# Substitutions in a minibinder against BrxF

The binding site on BrxF, a P-loop-containing protein of the BREX-3 system in Clostridia, mixes hydrophobic helix surface with charged side chains and loop backbone. A binder has to cover the nonpolar parts without stranding the polar groups among them.

Target sequence: MGRIIQYRLLQSENQTGLMRPVVYCDEKYCESLQQVSLNEKMAALLIKIKPERRTMRLERCFQEVLTNIPENSCIRDFDVLFNPAYKIDVLQLLTVANRSKSFSVLWPGTVADGKLVYAEDGYADYKEYDVEQYDITCVV

Starting binder, 68 residues: MTKEEAIKVLEELKKEGKIKAFAVDDDGNANLILRVKDGGIPPVASVMIEDAFDLTPEELKEIVEKLR

Here is the predicted structure of the unmutated complex.
Amino acid sequence: MGRIIQYRLLQSENQTGLMRPVVYCDEKYCESLQQVSLNEKMAALLIKIKPERRTMRLERCFQEVLTNIPENSCIRDFDVLFNPAYKIDVLQLLTVANRSKSFSVLWPGTVADGKLVYAEDGYADYKEYDVEQYDITCVV
Amino acid sequence: MTKEEAIKVLEELKKEGKIKAFAVDDDGNANLILRVKDGGIPPVASVMIEDAFDLTPEELKEIVEKLR
């Protein structure tokens, strides 16, 4: 069950029972981490795939990116995954992947009212994720 | 333009916030990640530009502006 905690309190938690992945909501919390742009890596993989096959291959492309990043990287800039054509629960994808690869996440949107939010109301890829529904630790 | 010149143009556009990411191959394909203006308020998408090396820097920038 997911939690939202403030960054200044993260060290006092002693890491015992923090749900992984850790999802940072401010770039300054990730400055010491090796950061990997998913948009960049996905652009490099998708260029190799015929246009009509890109939707069905998207999840496989994501898994290939994860295979090749260093352990404990901070994954950032994954806007492309929210496109509704792909029909992906992005947080679930990240939580499942984190069971076999250690990484943290820098959220590309905002956090409000217990939810991680991508884009704005009215955008085709607008999405809200109730933090409590996922195995994550959201850091604000 | 050359591949190196295309990368320089696209890096500048990324720095300006006009695209979120890109890749360029040796065959002149440029794959862009950007919010696409396509009737209404569209999502972030992957958009391919073929034959990017046949363009001038100004033409590439114009294509990106039309997509936004």

All structures and changes in binding described here were predicted, not measured. Each mutant carried one substitution in the binder and was compared with the template, the best design up to that point.

## Asparagine 31 to methionine

The model indicated that changing asparagine 31 to methionine weakened the interface. Asn31, on the binder's second strand, had hydrogen-bonded to the backbone of target Ala43 and packed against Ile47. Methionine lay against target Ala43, Leu46 and Ile47, but the added packing apparently did not repay the lost bond.

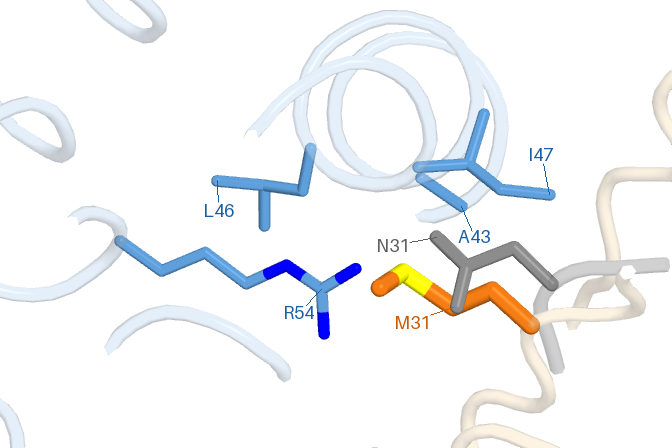
Asparagine 31 to methionine near target Ala43, Leu46, Ile47 and Arg54, with the old side chain gray, the new one orange and target residues blue. Throughout, dashed lines are the polar contacts of just the one model drawn; the discussion ignores those that don't recur across predictions.

## Isoleucine 33 to asparagine

The isoleucine 33 to asparagine mutant was predicted to lose a great deal of affinity. Ile33, also on the second strand, had rested on target Asn39, Ala43 and Val80. The mutant could not be placed reliably on the target, suggesting that this largely nonpolar patch needed a hydrophobic partner.

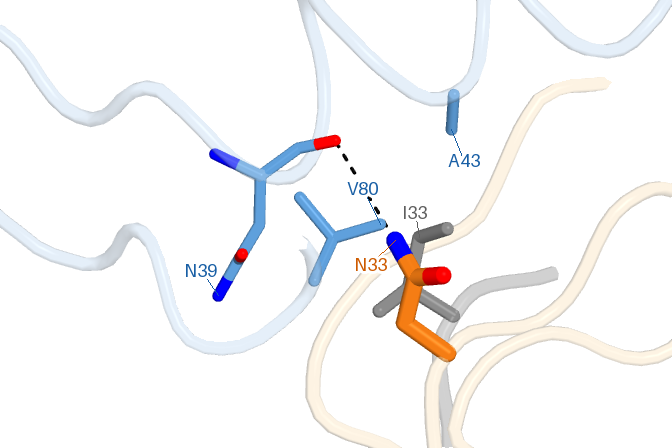
Isoleucine 33 to asparagine, with target Asn39, Ala43 and Val80.

## Arginine 35 to glutamate

With arginine 35 changed to glutamate, predicted binding was worse than the template's. The arginine had formed a salt bridge with target Asp125, hydrogen-bonded to Tyr118 and lain against Tyr123. Glutamate kept no stable contact, probably because it was shorter and shared the aspartate's charge.

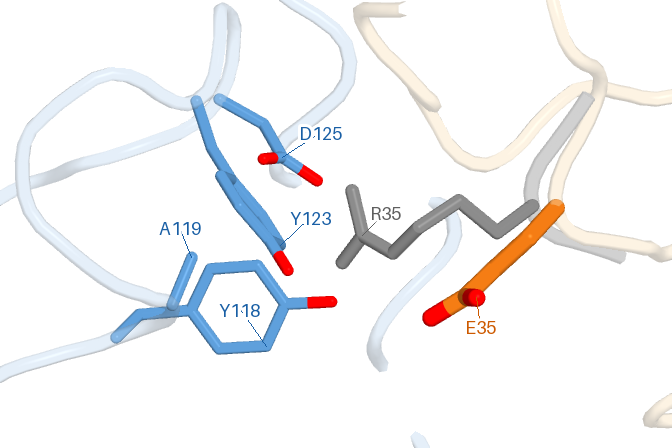
Arginine 35 to glutamate, with target Tyr118, Tyr123 and Asp125.

## Methionine 48 to phenylalanine

Modelling showed a weaker interface for methionine 48 to phenylalanine. Met48, on the third strand, had packed on target Ile47, and the ring also reached Leu46 and Arg54. However, binder Ile41 and Val44 lost their backbone hydrogen bonds to target Ala124 and Asn83, respectively, so the rigid ring may have disturbed the strand's fit.

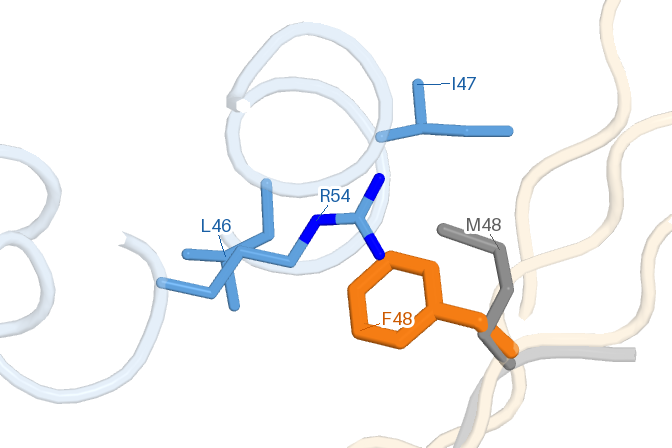
Methionine 48 to phenylalanine, with target Leu46, Ile47 and Arg54.

## Isoleucine 41 to leucine

Isoleucine 41 to leucine was classed as neutral for predicted affinity. Both isomers packed on target Tyr123 and paired backbone to backbone with Ala124. Leucine also touched target Gly122, with no evident benefit, and the template kept isoleucine.

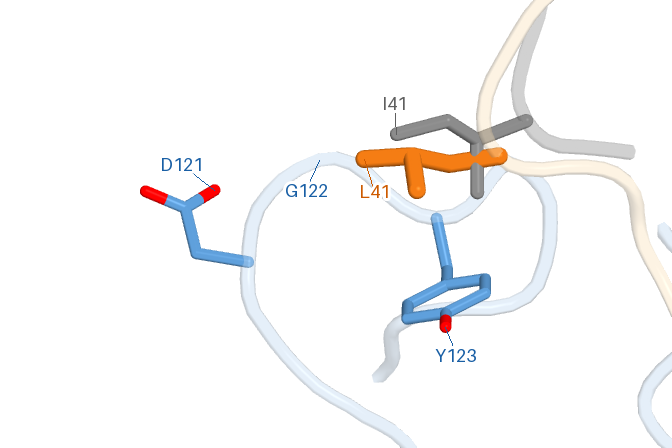
Isoleucine 41 to leucine, with target Asp121, Gly122 and Tyr123.

## Isoleucine 41 to histidine

With histidine replacing isoleucine 41, the target was predicted to be engaged better. Histidine gave up the backbone pairing with target Ala124, but packed along Gly122, Tyr123 and Ala124 and hydrogen-bonded to the Gly122 backbone, which neither aliphatic side chain could do. Binder Asn31, Ser46 and Met48 also gained contact with target Arg54, so the benefit may not have been purely local. This mutant became the template.

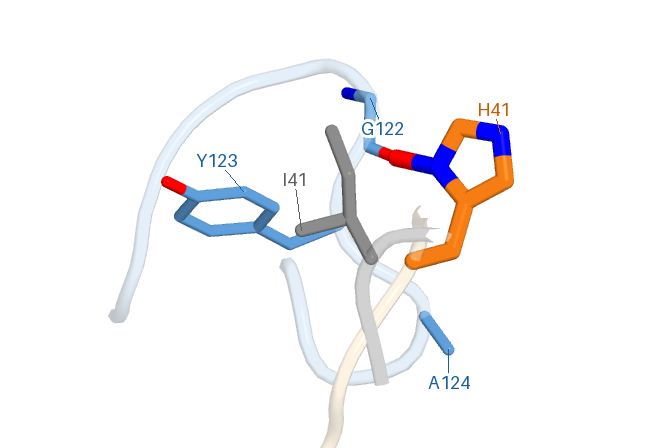
Isoleucine 41 to histidine, with target Gly122, Tyr123 and Ala124.

## Serine 46 to asparagine

According to the model, serine 46 to asparagine weakened the interface. The third-strand serine had hydrogen-bonded to target Arg54, whereas asparagine bonded to Asn83 and packed on Val80. The binder shifted and its Asn31 also let go of Arg54, so releasing that arginine was a plausible cost.

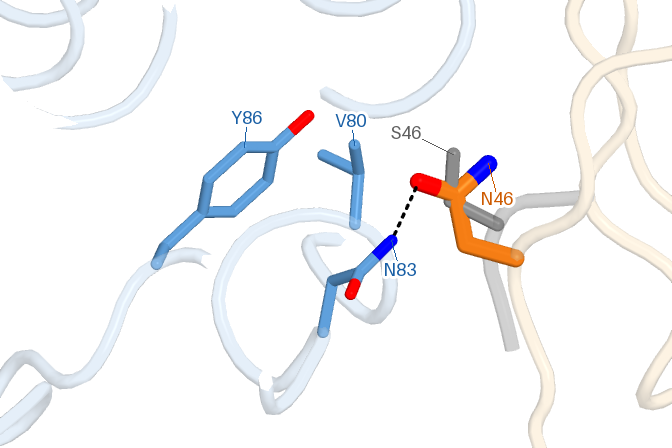
Serine 46 to asparagine, with target Val80, Asn83 and Tyr86 and the old binder superimposed on the new pose.

## Phenylalanine 22 to tyrosine

The phenylalanine 22 to tyrosine mutant fell into the strongly affinity-reducing class in the predictions. Either ring, on the first strand, only grazed target Ala43, so direct contacts did not explain the drop. Binder Asn31 and Val44 lost hydrogen bonds to the target, perhaps because the added hydroxyl upset the binder's own packing.

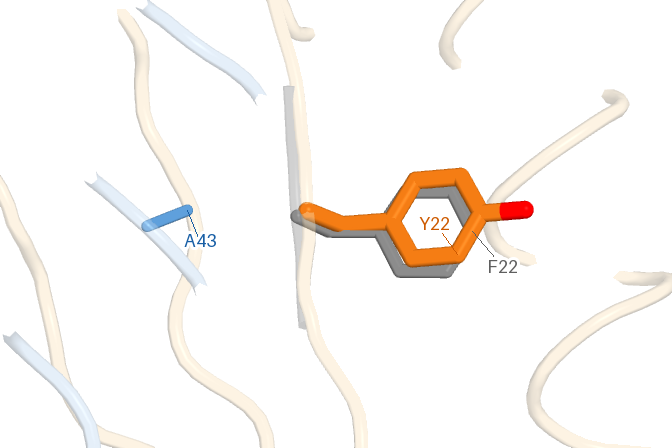
Phenylalanine 22 to tyrosine, with target Ala43.

## Methionine 48 to valine

With methionine 48 changed to valine, modelled binding fell below the template's. Methionine by now spanned target Ile47, Pro51 and Arg54, while valine reached only Ile47. Binder Asn31 and Ser46 also lost their bonds to Arg54. A short, branched side chain seemed unable to support this arrangement.

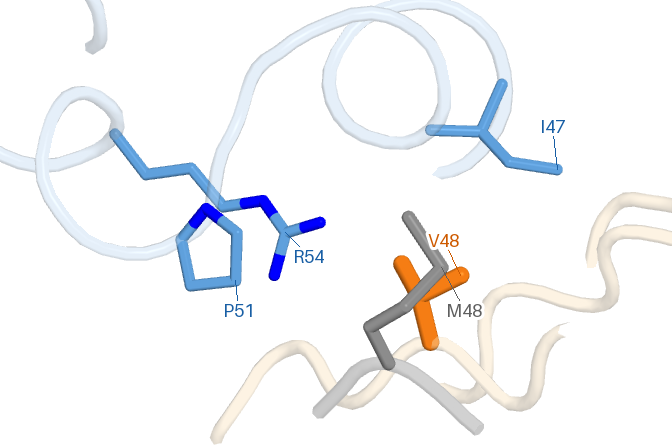
Methionine 48 to valine, with target Ile47, Pro51 and Arg54.

## Serine 46 to threonine

The model had serine 46 to threonine weakening the interface. Despite retaining a hydroxyl, threonine lost the hydrogen bond to target Arg54 and merely brushed Leu46, Arg54, Val80 and Tyr86. Its methyl group may have held the hydroxyl in a less useful orientation.

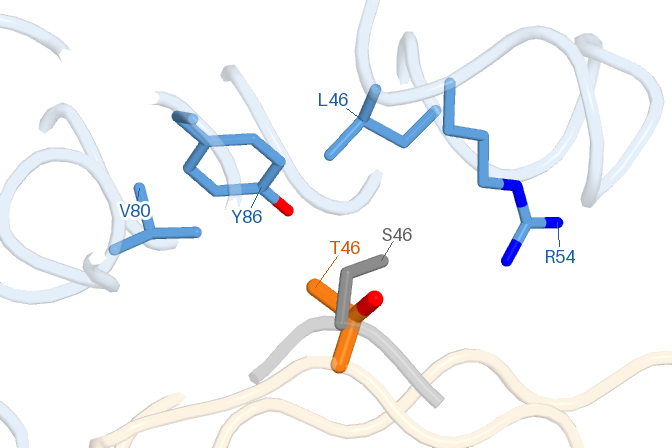
Serine 46 to threonine, with target Leu46, Arg54, Val80 and Tyr86.

## Serine 46 to aspartate

Serine 46 to aspartate was classed as affinity-enhancing in the predictions. The carboxylate replaced serine's hydrogen bond to target Arg54 with a salt bridge, bonded to Asn83 and Tyr86, and packed on Tyr86. Given the result with similarly sized asparagine, charge was probably decisive. Although binder His41 lost its bond to target Gly122, this mutant became the template.

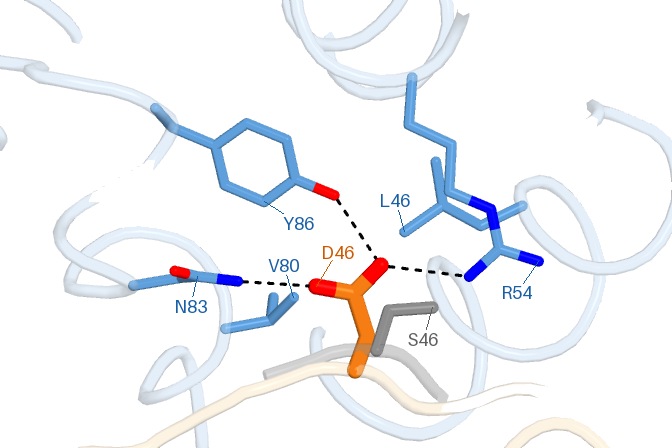
Serine 46 to aspartate, with target Leu46, Arg54, Val80, Asn83 and Tyr86.

## Valine 44 to alanine

With valine 44 trimmed to alanine, the target was predicted to be held about as well as before. Valine, on the third strand, had packed on target Asp79, Phe82, Asn83 and Asp125. Alanine kept only the Asp79 contact and the backbone hydrogen bond to Asp125, suggesting that the remaining packing mattered little. Valine stayed in the template.

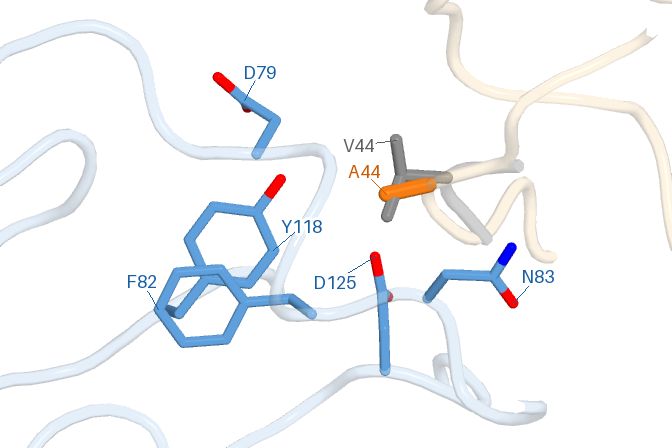
Valine 44 to alanine, with target Asp79, Phe82, Asn83 and Asp125.

## Alanine 45 to methionine

In the model, alanine 45 to methionine left the interface about as strong. Both residues made only glancing contact with target Asn83, so the longer side chain apparently found nothing to grip. The substitution was not kept.

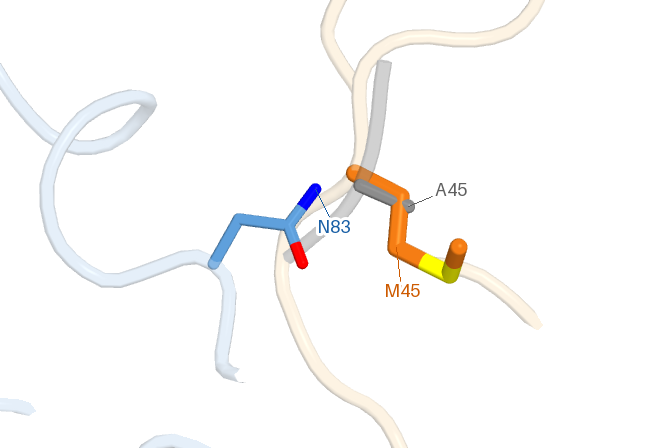
Alanine 45 to methionine, with target Asn83.

## Valine 44 to asparagine

The valine 44 to asparagine mutant showed a large predicted loss of affinity. Valine's packing and its backbone bond to target Asp125 disappeared, leaving a faint contact with Asn83. Since alanine was tolerated, the likely problem was fitting a polar amide here, rather than losing valine's bulk.

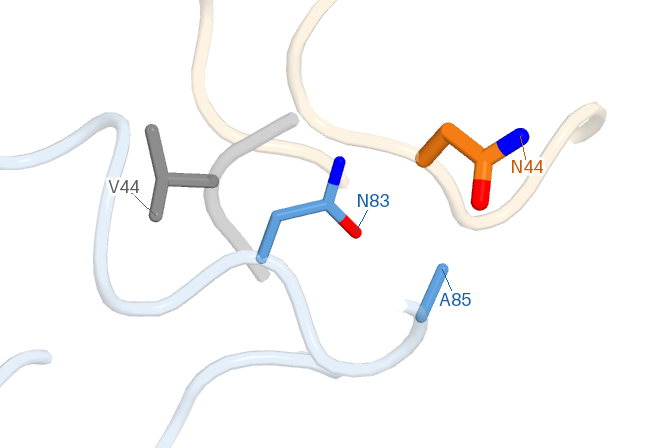
Valine 44 to asparagine, with target Asn83 and Ala85 and the old binder superimposed on the new pose.

## Alanine 21 to glycine

With alanine 21 reduced to glycine, computed binding was poorer than the template's. The methyl group, on the first strand, had packed against target Asn39 and Glu40, while glycine scarcely met Glu40. Binder Arg35 and Asp46 also lost hydrogen bonds, to target Tyr118 and Asn83 respectively. Glycine may have both left a gap and loosened the strand.

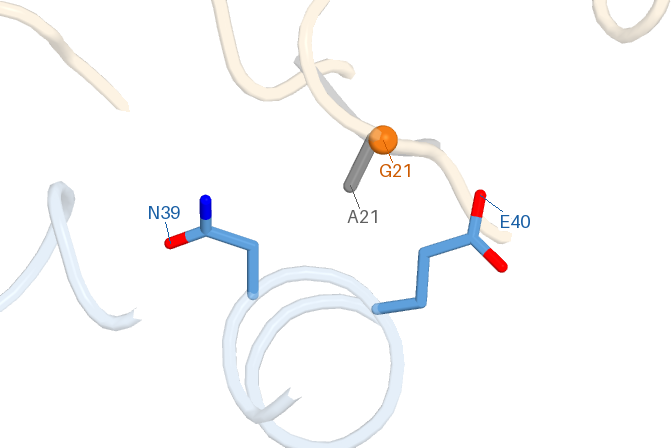
Alanine 21 to glycine, with target Asn39 and Glu40.

## Methionine 48 to glutamine

The model suggested that methionine 48 to glutamine left the strength of the interface about unchanged. Glutamine preserved the packing on target Ile47 and added hydrogen bonds to its backbone and to Arg54. Unlike phenylalanine and valine, it shared methionine's length and flexibility, which may have mattered more than polarity. Methionine was retained.

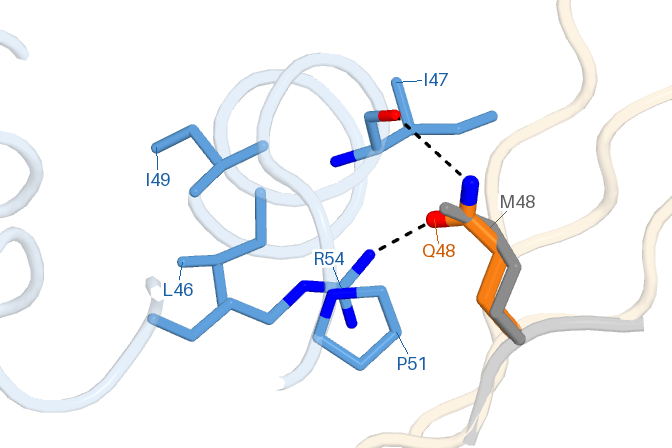
Methionine 48 to glutamine, with target Ile47, Pro51 and Arg54.

## Aspartate 25 to valine

Aspartate 25 to valine was predicted to be strongly affinity-reducing. Both side chains packed against target Ile47 from the first strand, and distant binder Pro43 lost contact with target Ala124 and Asp125. The local contacts did not account for so large a penalty; the aspartate may have stabilized the binder's own structure.

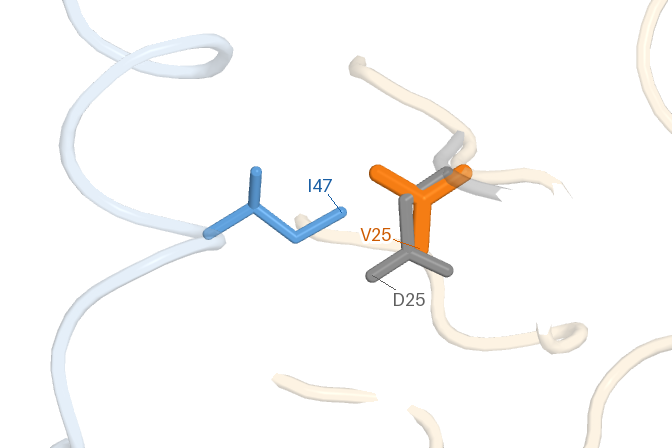
Aspartate 25 to valine, with target Ile47.

## Proline 43 to leucine

With proline 43 changed to leucine, the target was predicted to be engaged better than by the template. Leucine packed on the same target residues, Pro84, Ala124 and Asp125. Neighboring binder Pro42 gained a backbone hydrogen bond with Ala124, while His41 lost packing on Gly122 and Tyr123. Removing the proline ring may have let the strand settle against the target loop. The substitution was kept.

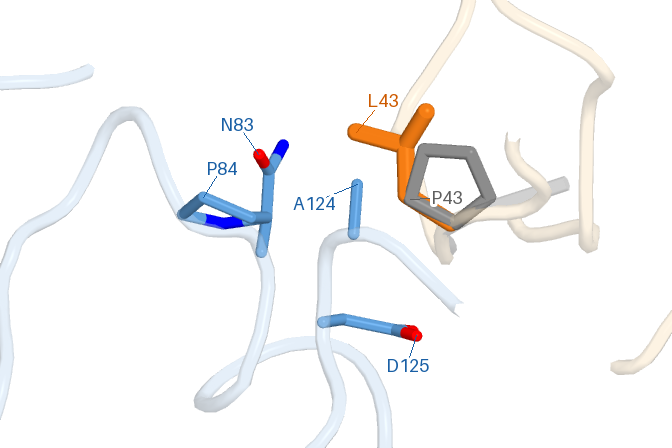
Proline 43 to leucine, with target Asn83, Pro84, Ala124 and Asp125.

## The resulting design

The best design combined isoleucine 41 to histidine, serine 46 to aspartate and proline 43 to leucine, all on the third strand. It was predicted to bind far better than the starting design, with a confidently modelled interface in which binder His41 again bonded to target Gly122.

Final sequence: MTKEEAIKVLEELKKEGKIKAFAVDDDGNANLILRVKDGGHPLVADVMIEDAFDLTPEELKEIVEKLR

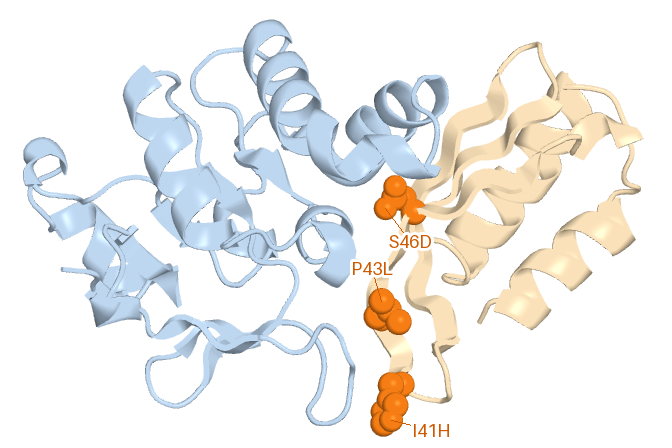
The whole final complex, with the target pale blue, the binder pale orange and the side chains that differ from the start as orange spheres.

## What the target wanted from a binder

The predictions favored complementary charges: binder Arg35 facing target Asp125, and binder Asp46 facing target Arg54, with Asn83 and Tyr86 as hydrogen-bond partners. They also favored binder Ile33 on the nonpolar patch at target Ala43 and Val80, a methyl group at binder position 21, and Asn31 bonding to the target backbone. Along the target loop from Gly122 to Asp125, the preferred binder residues were histidine at 41, leucine at 43 and a small nonpolar residue at 44. Position 48 suited a long, flexible side chain, while position 45 accepted either alanine or methionine.

The predictions argued against asparagine at binder positions 33 and 44, methionine at 31, glutamate at 35, glycine at 21, asparagine or threonine at 46, and phenylalanine or valine at 48. They also favored leaving binder Phe22 and Asp25 alone, since the substitutions tried there were very costly despite their limited contact with the target.